Biochemist: The target is a Bacillaceae methylated-DNA--protein-cysteine methyltransferase: MRFGRGELDMEKHVVYYESPIGWLQIIGTNEGIERIDVVERGRDQNEKVAEPLMQSLEELEQYFQKKRTSFSMPLKLVGTPFQLRVWEALQTIPYGQTVSYADIAKQIGQPKAVRAVGNAVGNNPITIVVPCHRVVRTGGGLGGYAWGTERKKWLLTHETR

The starting design is a 90-residue minibinder: MLSEAEREAAIDRLKREGYLEVRAILKELRERFGDNPAARDLIQEGYGQMYNAYNAYRRGNLGPRETLRELDRILREVRRRAREIRRRNQ

The two are predicted to dock like this:
């Protein structure tokens, strides 16, 4: 571990949350959440946990208990300018609603970039909180989801009941 | 008391309230002593202990009463260390 001018605030912390769609691995620093992935197994213990990660656990629990419909945890998204525009657009999709990949392409001012939007949606680093599951194909097909279409269906159904 | 679900909700609120008191102290330390290394360590260690207690409860390794005792232990430790940090920085 290297230390220097404020680099302790950039130390990465990892926590795990057991959710209805499986274990979530949450990675971040004191500046915010950087990644949420579905993983096969979680771990029970950490000696130190940064505050944004604790916030993420509380907000995800409230989301899965249907007591929260939007998130306020700080995020640290890293990607190409195109990816960042797509992920920012995803965050505008309200709880319980869906849009198409073409809608996102139009929203970011690049209506012909539908396939590239799909790739950026699939590379979303922070599942659920950046709501890639709310993007579907035109005509009603689900499209893909990095963690499987059954989990995507579950999240969409969760948000409408 | 009407239902098991309502009793479960009451227990969950109590656990959440324990978290809130520890968090309030840790947030105060961040606001007042955020550049102090001992305060930063206490903040992160406090959250780590709460995370560990919560996971032990969710996995069935602690019951509700044992979880509340563990949260109370964490709170007492956080209060003690916070008092020392406050004293040393006056």
């Amino acid at each position: 571990m290297r230390f220097g001018r404020g680099e302790l605030d950039m130390e990465k912390h990892v926590v795990y949350y057991e959710s209805p769609i499986g274990w979530l691995q949450i990675i971040g620093t004191n500046e915010g959440i950087e990644r949420i992935d579905v993983v096969e197994r979680g771990r029970d213990q950490n000696e130190k946990v940064a505050e944004p990660l604790m916030q993420s656990l509380e907000e995800l629990e409230q989301y899965f208990q249907k007591k929260r419909t939007s998130f306020s945890m700080p995020l640290k998204l890293v990607g190409t300018p195109f990816q960042l525009r797509v992920w920012e657009a995803l965050q505008t999709i309200p709880y319980g609603q869906t849009v198409s990949y073409a809608d996102i392409a139009k929203q970011i001012g690049q209506p012909k970039a539908v396939r590239a939007v799909g790739n950026a949606v699939g590379n979303n680093p922070i599942t659920i909180v950046v709501p890639c599951h709310r993007v579907v194909r035109t005509g009603g097909g689900l499209g893909g989801y990095a963690w499987g279409t059954e989990r995507k269906k579950w999240l969409l159904t969760h948000e409408t009941r | 008391m009407l239902s098991e679900a309502e009793r479960e909700a009451a227990i969950d609120r109590l656990k959440r309230e324990g978290y809130l008191e520890v968090r309030a102290i840790l947030k105060e330390l961040r606001e007042r002593f955020g550049d102090n290394p001992a305060a930063r360590d206490l903040i992160q260690e406090g959250y780590g202990q709460m995370y560990n207690a919560y996971n032990a409860y969710r996995r069935g390794n602690l019951g509700p009463r044992e979880t509340l005792r563990e949260l109370d232990r964490i709170l007492r430790e956080v209060r003690r260390r916070a008092r020392e940090i406050r004293r040393r920085n006056q």

What does the site look like?

Structural biologist: It combines target strand residues Y16 to E18 and W23, a loop from D44 to A50, and a helical face from E51 to Q65, followed by K67. Every structure and binding outcome here is computed, and none is measured.

Biochemist: Does the variant with E45→Y, N52→I and R58→Y retain less predicted affinity than the starting design?

Structural biologist: Yes, it retains less. All three sit in binder helix 2, but neither design docks reliably, so contacts cannot explain it. The start remains the parent sequence, which only an improved variant replaces.

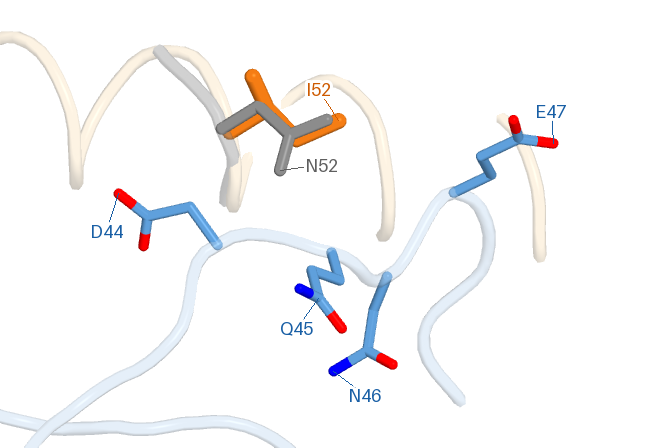
N52→I beside target D44 to E47, with the old side chain gray, the new one orange and target residues blue. Here and below, any dashes link polar atoms that lie close in one sampled model; only those that persist from model to model count as bonds in the text.

Biochemist: What is your verdict on Y51→F: a help, a hindrance, or neither?

Structural biologist: A predicted hindrance. This helix 2 ring loses only its hydroxyl, suggesting that the group is useful, though there is no dependable pose to show how.

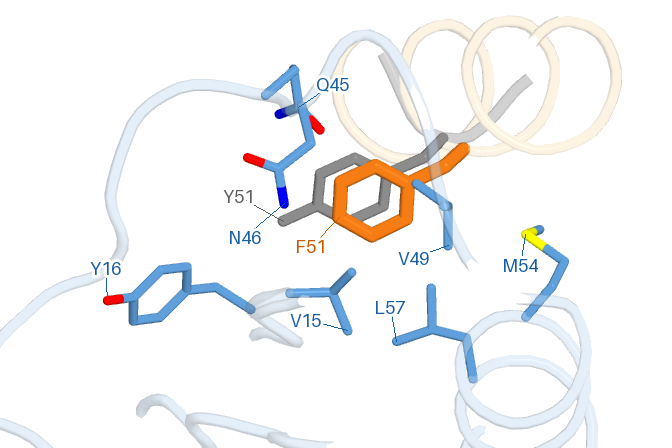
Y51→F near target V15, Y16, V49 and L57.

Biochemist: Does N55→Q improve binding?

Structural biologist: Yes, in the prediction, and it joins the parent sequence. The binder now has a defined pose, with its Q55, on helix 2, hydrogen-bonding to the backbone of target Y16 and resting against target D44. The extra methylene may give the amide the reach it needs.

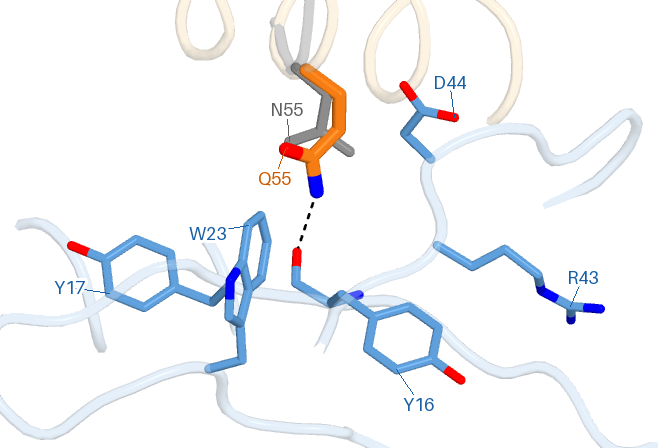
N55→Q near target Y16, W23 and D44.

Biochemist: How do Q44→L, Y51→S and N52→S alter the interaction?

Structural biologist: The modelled interaction is greatly diminished, with no reliable pose. In the parent, binder Q44 hydrogen-bonds to target N30 and V49, and binder N52 to the target N46 backbone. Binder Y51 lies against target V15, N46, V49 and L57. The serines are probably too short and leucine lacks an amide, but their effects cannot be separated.

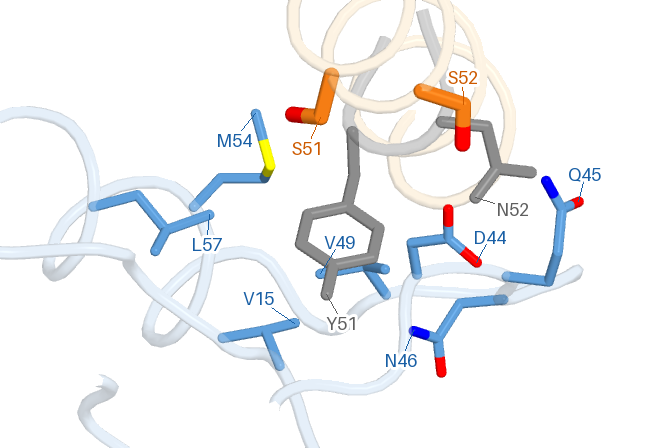
Y51→S and N52→S overlaid on the parent's pose, near target N46, V49 and L57.

Biochemist: How would binding shift with Q44→Y, Y47→E and R59→S?

Structural biologist: It is predicted to weaken sharply, and the placement becomes uncertain. The parent's Y47 covers target V49, E51 and M54, while its R59 pairs with target D44. Glutamate could repel target E51, and serine cannot keep the salt bridge.

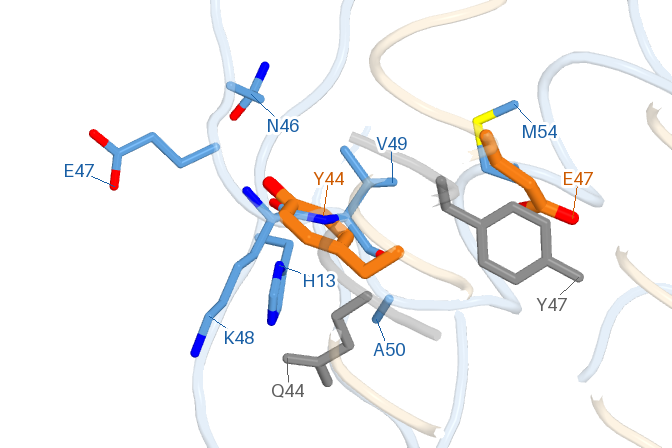
Q44→Y and Y47→E overlaid on the parent's pose, near target K48, V49 and M54.

Biochemist: Does the variant with R23→A, Q44→M and Y54→H retain less affinity than the parent sequence?

Structural biologist: Yes, far less by prediction, and it finds no convincing pose. It removes binder R23's salt bridge to target E58, binder Y54's hydrogen bond to target E61, and the binder Q44 amide. Any of these polar losses could matter.

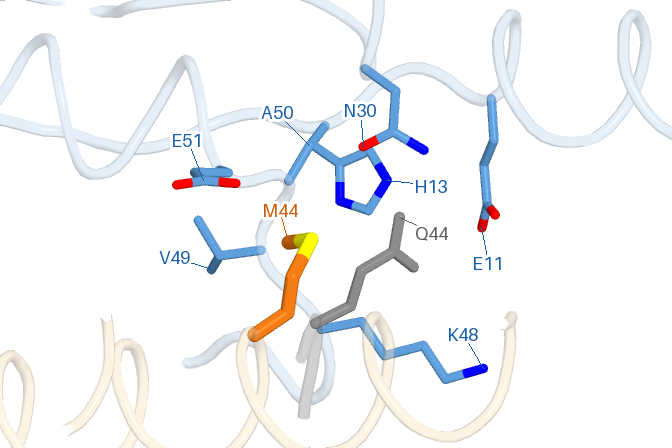
Q44→M overlaid on the parent's pose, near target N30, K48 and V49.

Biochemist: Are Y19→M, Y47→F and G48→T a help, a hindrance, or neither?

Structural biologist: A large predicted hindrance, leaving the docking unresolved. Binder Y19, on helix 1, and Y47 lose the hydroxyls that bond to target E58 and E51, respectively. Binder G48 skims the target loop from N46 to V49, where threonine may be too bulky.

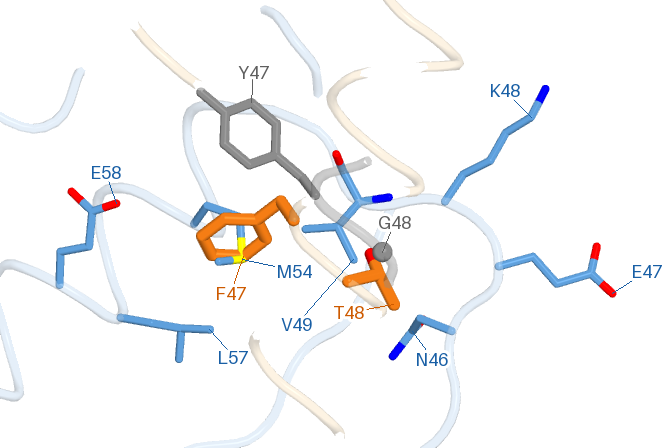
Y47→F and G48→T overlaid on the parent's pose, near target N46 to V49 and M54.

Biochemist: Does R59→M improve binding?

Structural biologist: No, it is predicted to be roughly neutral and is not kept. Methionine contacts target W23 and D44, but the salt bridge to D44 goes, as does binder Y54's hydrogen bond to target E61. The new nonpolar contact may offset those losses.

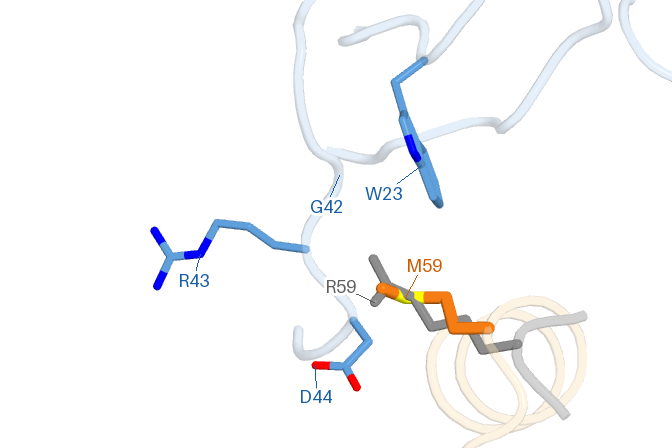
R59→M beside target W23 and D44.

Biochemist: Tell me how R23→K, K27→Q and R59→V alter the interaction.

Structural biologist: The computed interaction is enhanced, and all three enter the parent sequence. Binder K23 keeps the salt bridge to target E58, binder position 27 still only grazes target E51, and binder V59 trades the bridge to target D44 for contact with target W23. Valine may suit that indole ring, but no single change can take the credit.

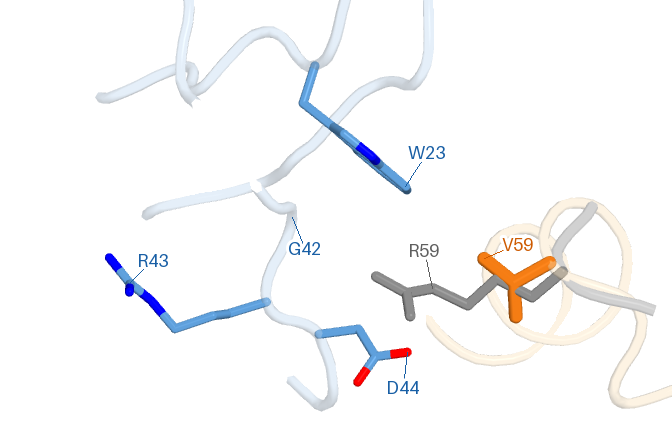
R59→V beside target W23 and D44.

Biochemist: How would binding shift if the binder took on Y51→I?

Structural biologist: It would be expected to weaken greatly. Isoleucine touches target V49, M54 and L57, but gives up target V15 and N46 and the hydrogen bond to the target Y16 backbone. Hydrophobicity alone seems insufficient here.

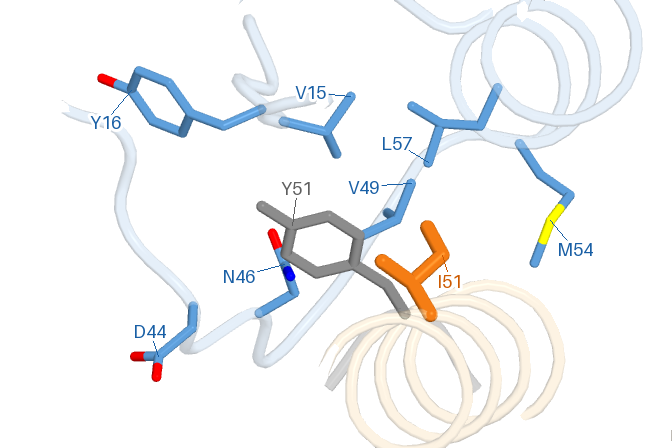
Y51→I near target Y16, V49, M54 and L57.

Biochemist: Does the Y51→M variant retain less affinity?

Structural biologist: Yes, its predicted affinity is far lower, and no trustworthy pose emerges. Like phenylalanine, serine and isoleucine, methionine cannot supply both a ring and a hydroxyl, which is probably what this position needs.

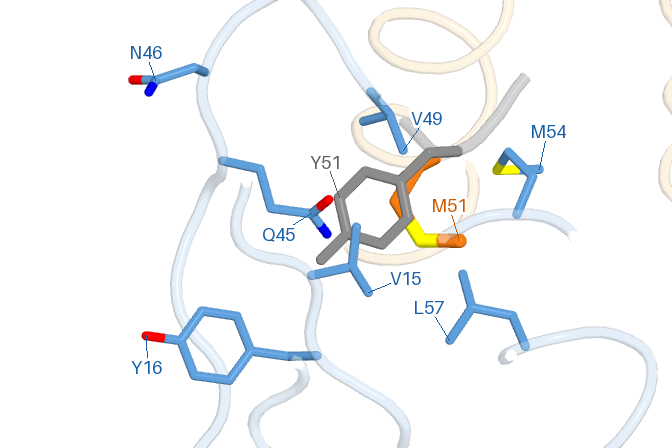
Y51→M near target V15, Y16, V49 and L57.

Biochemist: What is your verdict on E45→H, Y47→L and M50→L?

Structural biologist: A hindrance, as modelled. Binder position 45 swaps contact with target K48 for a hydrogen bond to the target E47 backbone, and binder position 50 still just brushes target M54. Binder L47 keeps tyrosine's neighbours but loses its hydrogen bond to target E51, one plausible cost.

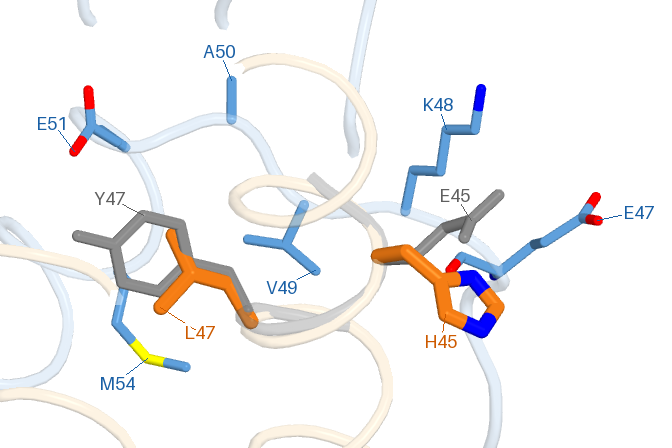
Y47→L and E45→H near target E47, K48, E51 and M54.

Biochemist: Does Q27→E improve binding?

Structural biologist: No, it makes predicted binding far worse. Where glutamine hardly met target E51, this helix 1 position now puts a negative charge beside it. Target E51 also loses its salt bridge with binder R30 and its hydrogen bond with binder Y47, so repulsion appears to disrupt the surrounding network.

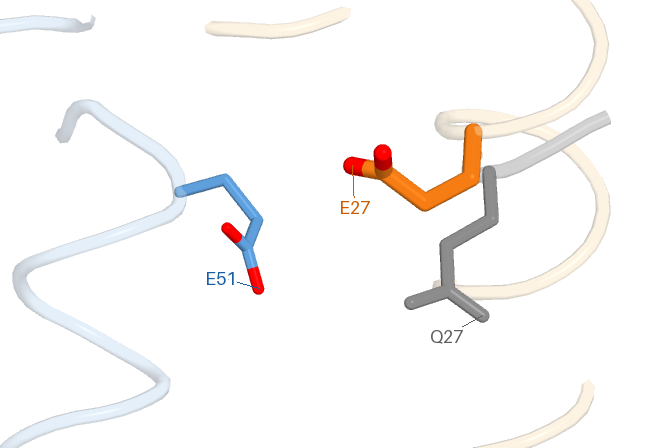
Q27→E beside target E51.

Biochemist: How does E45→R alter the interaction?

Structural biologist: It leaves the predicted strength about the same, so the parent keeps E45. Arginine gains a salt bridge to target E47 but, like the glutamate, lies against positively charged target K48. Attraction and repulsion may cancel.

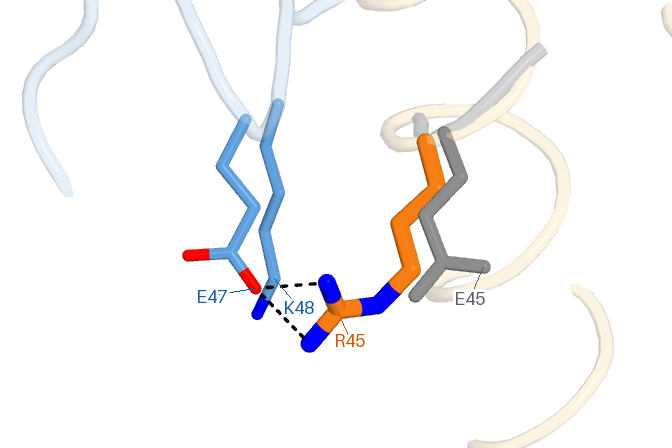
E45→R beside target E47 and K48.

Biochemist: How would binding shift with R16→Y, K23→R and V59→R?

Structural biologist: It is predicted to strengthen, and this becomes the parent sequence. The pose shifts. Binder position 16, previously without a steady partner, lightly touches target E58 and Q62, while binder R59 pairs with target E18 in place of valine's contact with target W23. Target E58 loses its bonds to binder positions 23 and 19 but gains bonds to binder K15 and Y47. The benefit may come from the whole rearrangement.

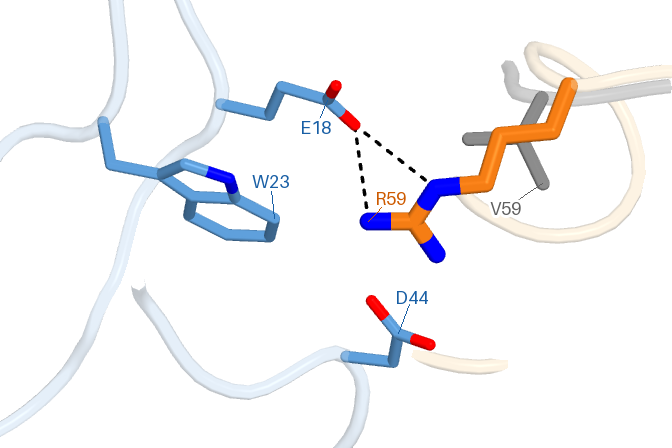
V59→R near target E18, W23 and D44, with the earlier binder overlaid on the variant's pose.

Biochemist: Does the variant with Y19→A, L26→Y and Q44→Y retain less affinity?

Structural biologist: Yes, much less is predicted, with no settled placement. Alanine removes the ring lying on target M54 and E58. The new tyrosines may crowd the spots where binder L26 meets target E51 and binder Q44 meets target K48 to A50.

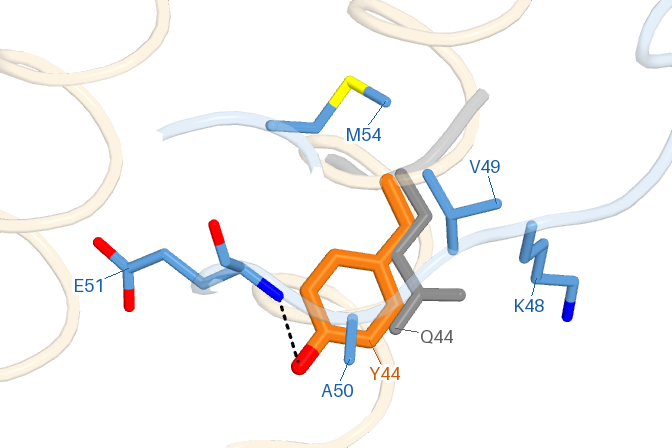
Q44→Y near target K48, V49 and A50.

Biochemist: Would you call R30→G, Q44→V and N52→L a help, a hindrance, or neither?

Structural biologist: A major hindrance in the prediction. Glycine drops the salt bridge to target E51, and leucine stays against target Q45 and N46 without asparagine's hydrogen bonds. Valine keeps the backbone bond to target V49. The pose also moves: binder R23 regains target E58, but the bridges from binder D12, K15 and D41 break. The lost polar pairings probably add up.

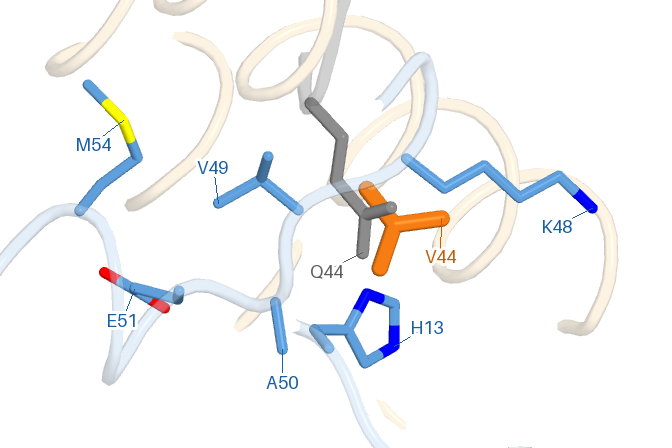
Q44→V near target K48, V49 and A50.

Biochemist: Do Y19→K, I43→R and R58→I improve binding?

Structural biologist: No, computed binding is far worse, and the pose is indeterminate. Binder Y19 rests on target M54 and binder I43 grazes it, so two charges may be unwelcome by that nonpolar side chain. Isoleucine also cannot replace binder R58's salt bridge to target E61.

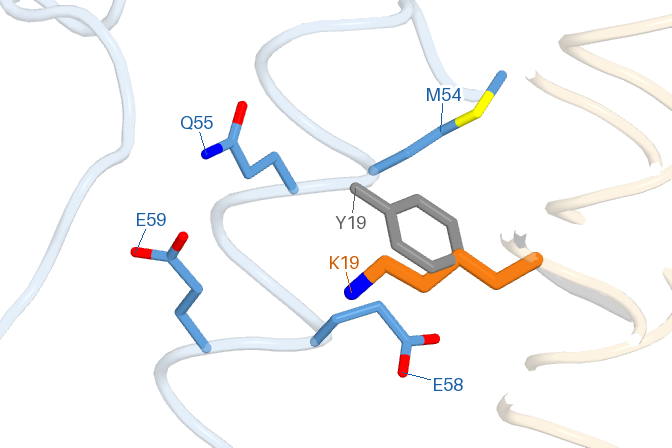
Y19→K overlaid on the parent's pose, near target M54 and E58.

Biochemist: Which design ranks best overall?

Structural biologist: The one differing from the start by R16→Y, K27→Q and N55→Q, with far better predicted binding and a confidently modelled interface: MLSEAEREAAIDRLKYEGYLEVRAILQELRERFGDNPAARDLIQEGYGQMYNAYQAYRRGNLGPRETLRELDRILREVRRRAREIRRRNQ

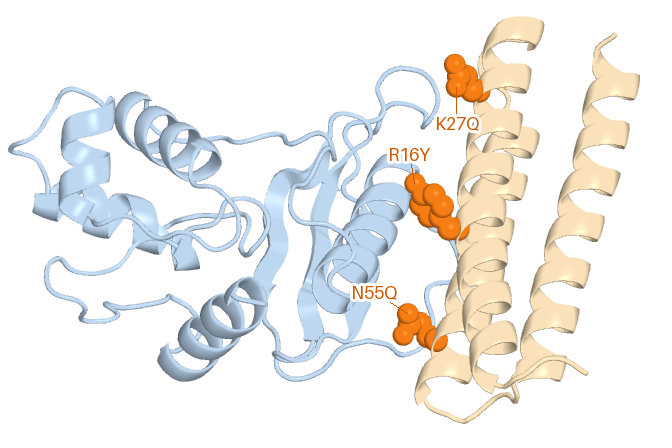
The whole final complex, with the target pale blue, the binder pale orange and side chains differing from the start as orange spheres.

Biochemist: What does this target want from a binder?

Structural biologist: The predictions favor binder tyrosines at 19, 47 and 51 over the nonpolar patch of target V49, M54 and L57. Single changes support tyrosine at 51 and glutamine over asparagine at 55, although binder Q55 is not among the main final contacts. Binder Q44 and N52 hydrogen-bond to the target loop, but they, like Y19 and Y47, are tested only in combinations.

Around that core, the models favor complementary charges: binder K15, R30, R58 and R59 meet target E58, E51, E61 and E18, respectively, and binder D12 and D41 meet target K67 and K48. Binder positions 45 and 59 tolerate some variety. The predictions argue against an acid at binder 27 beside target E51, against losing the ring or hydroxyl at binder 51, and against stripping several polar contacts at once.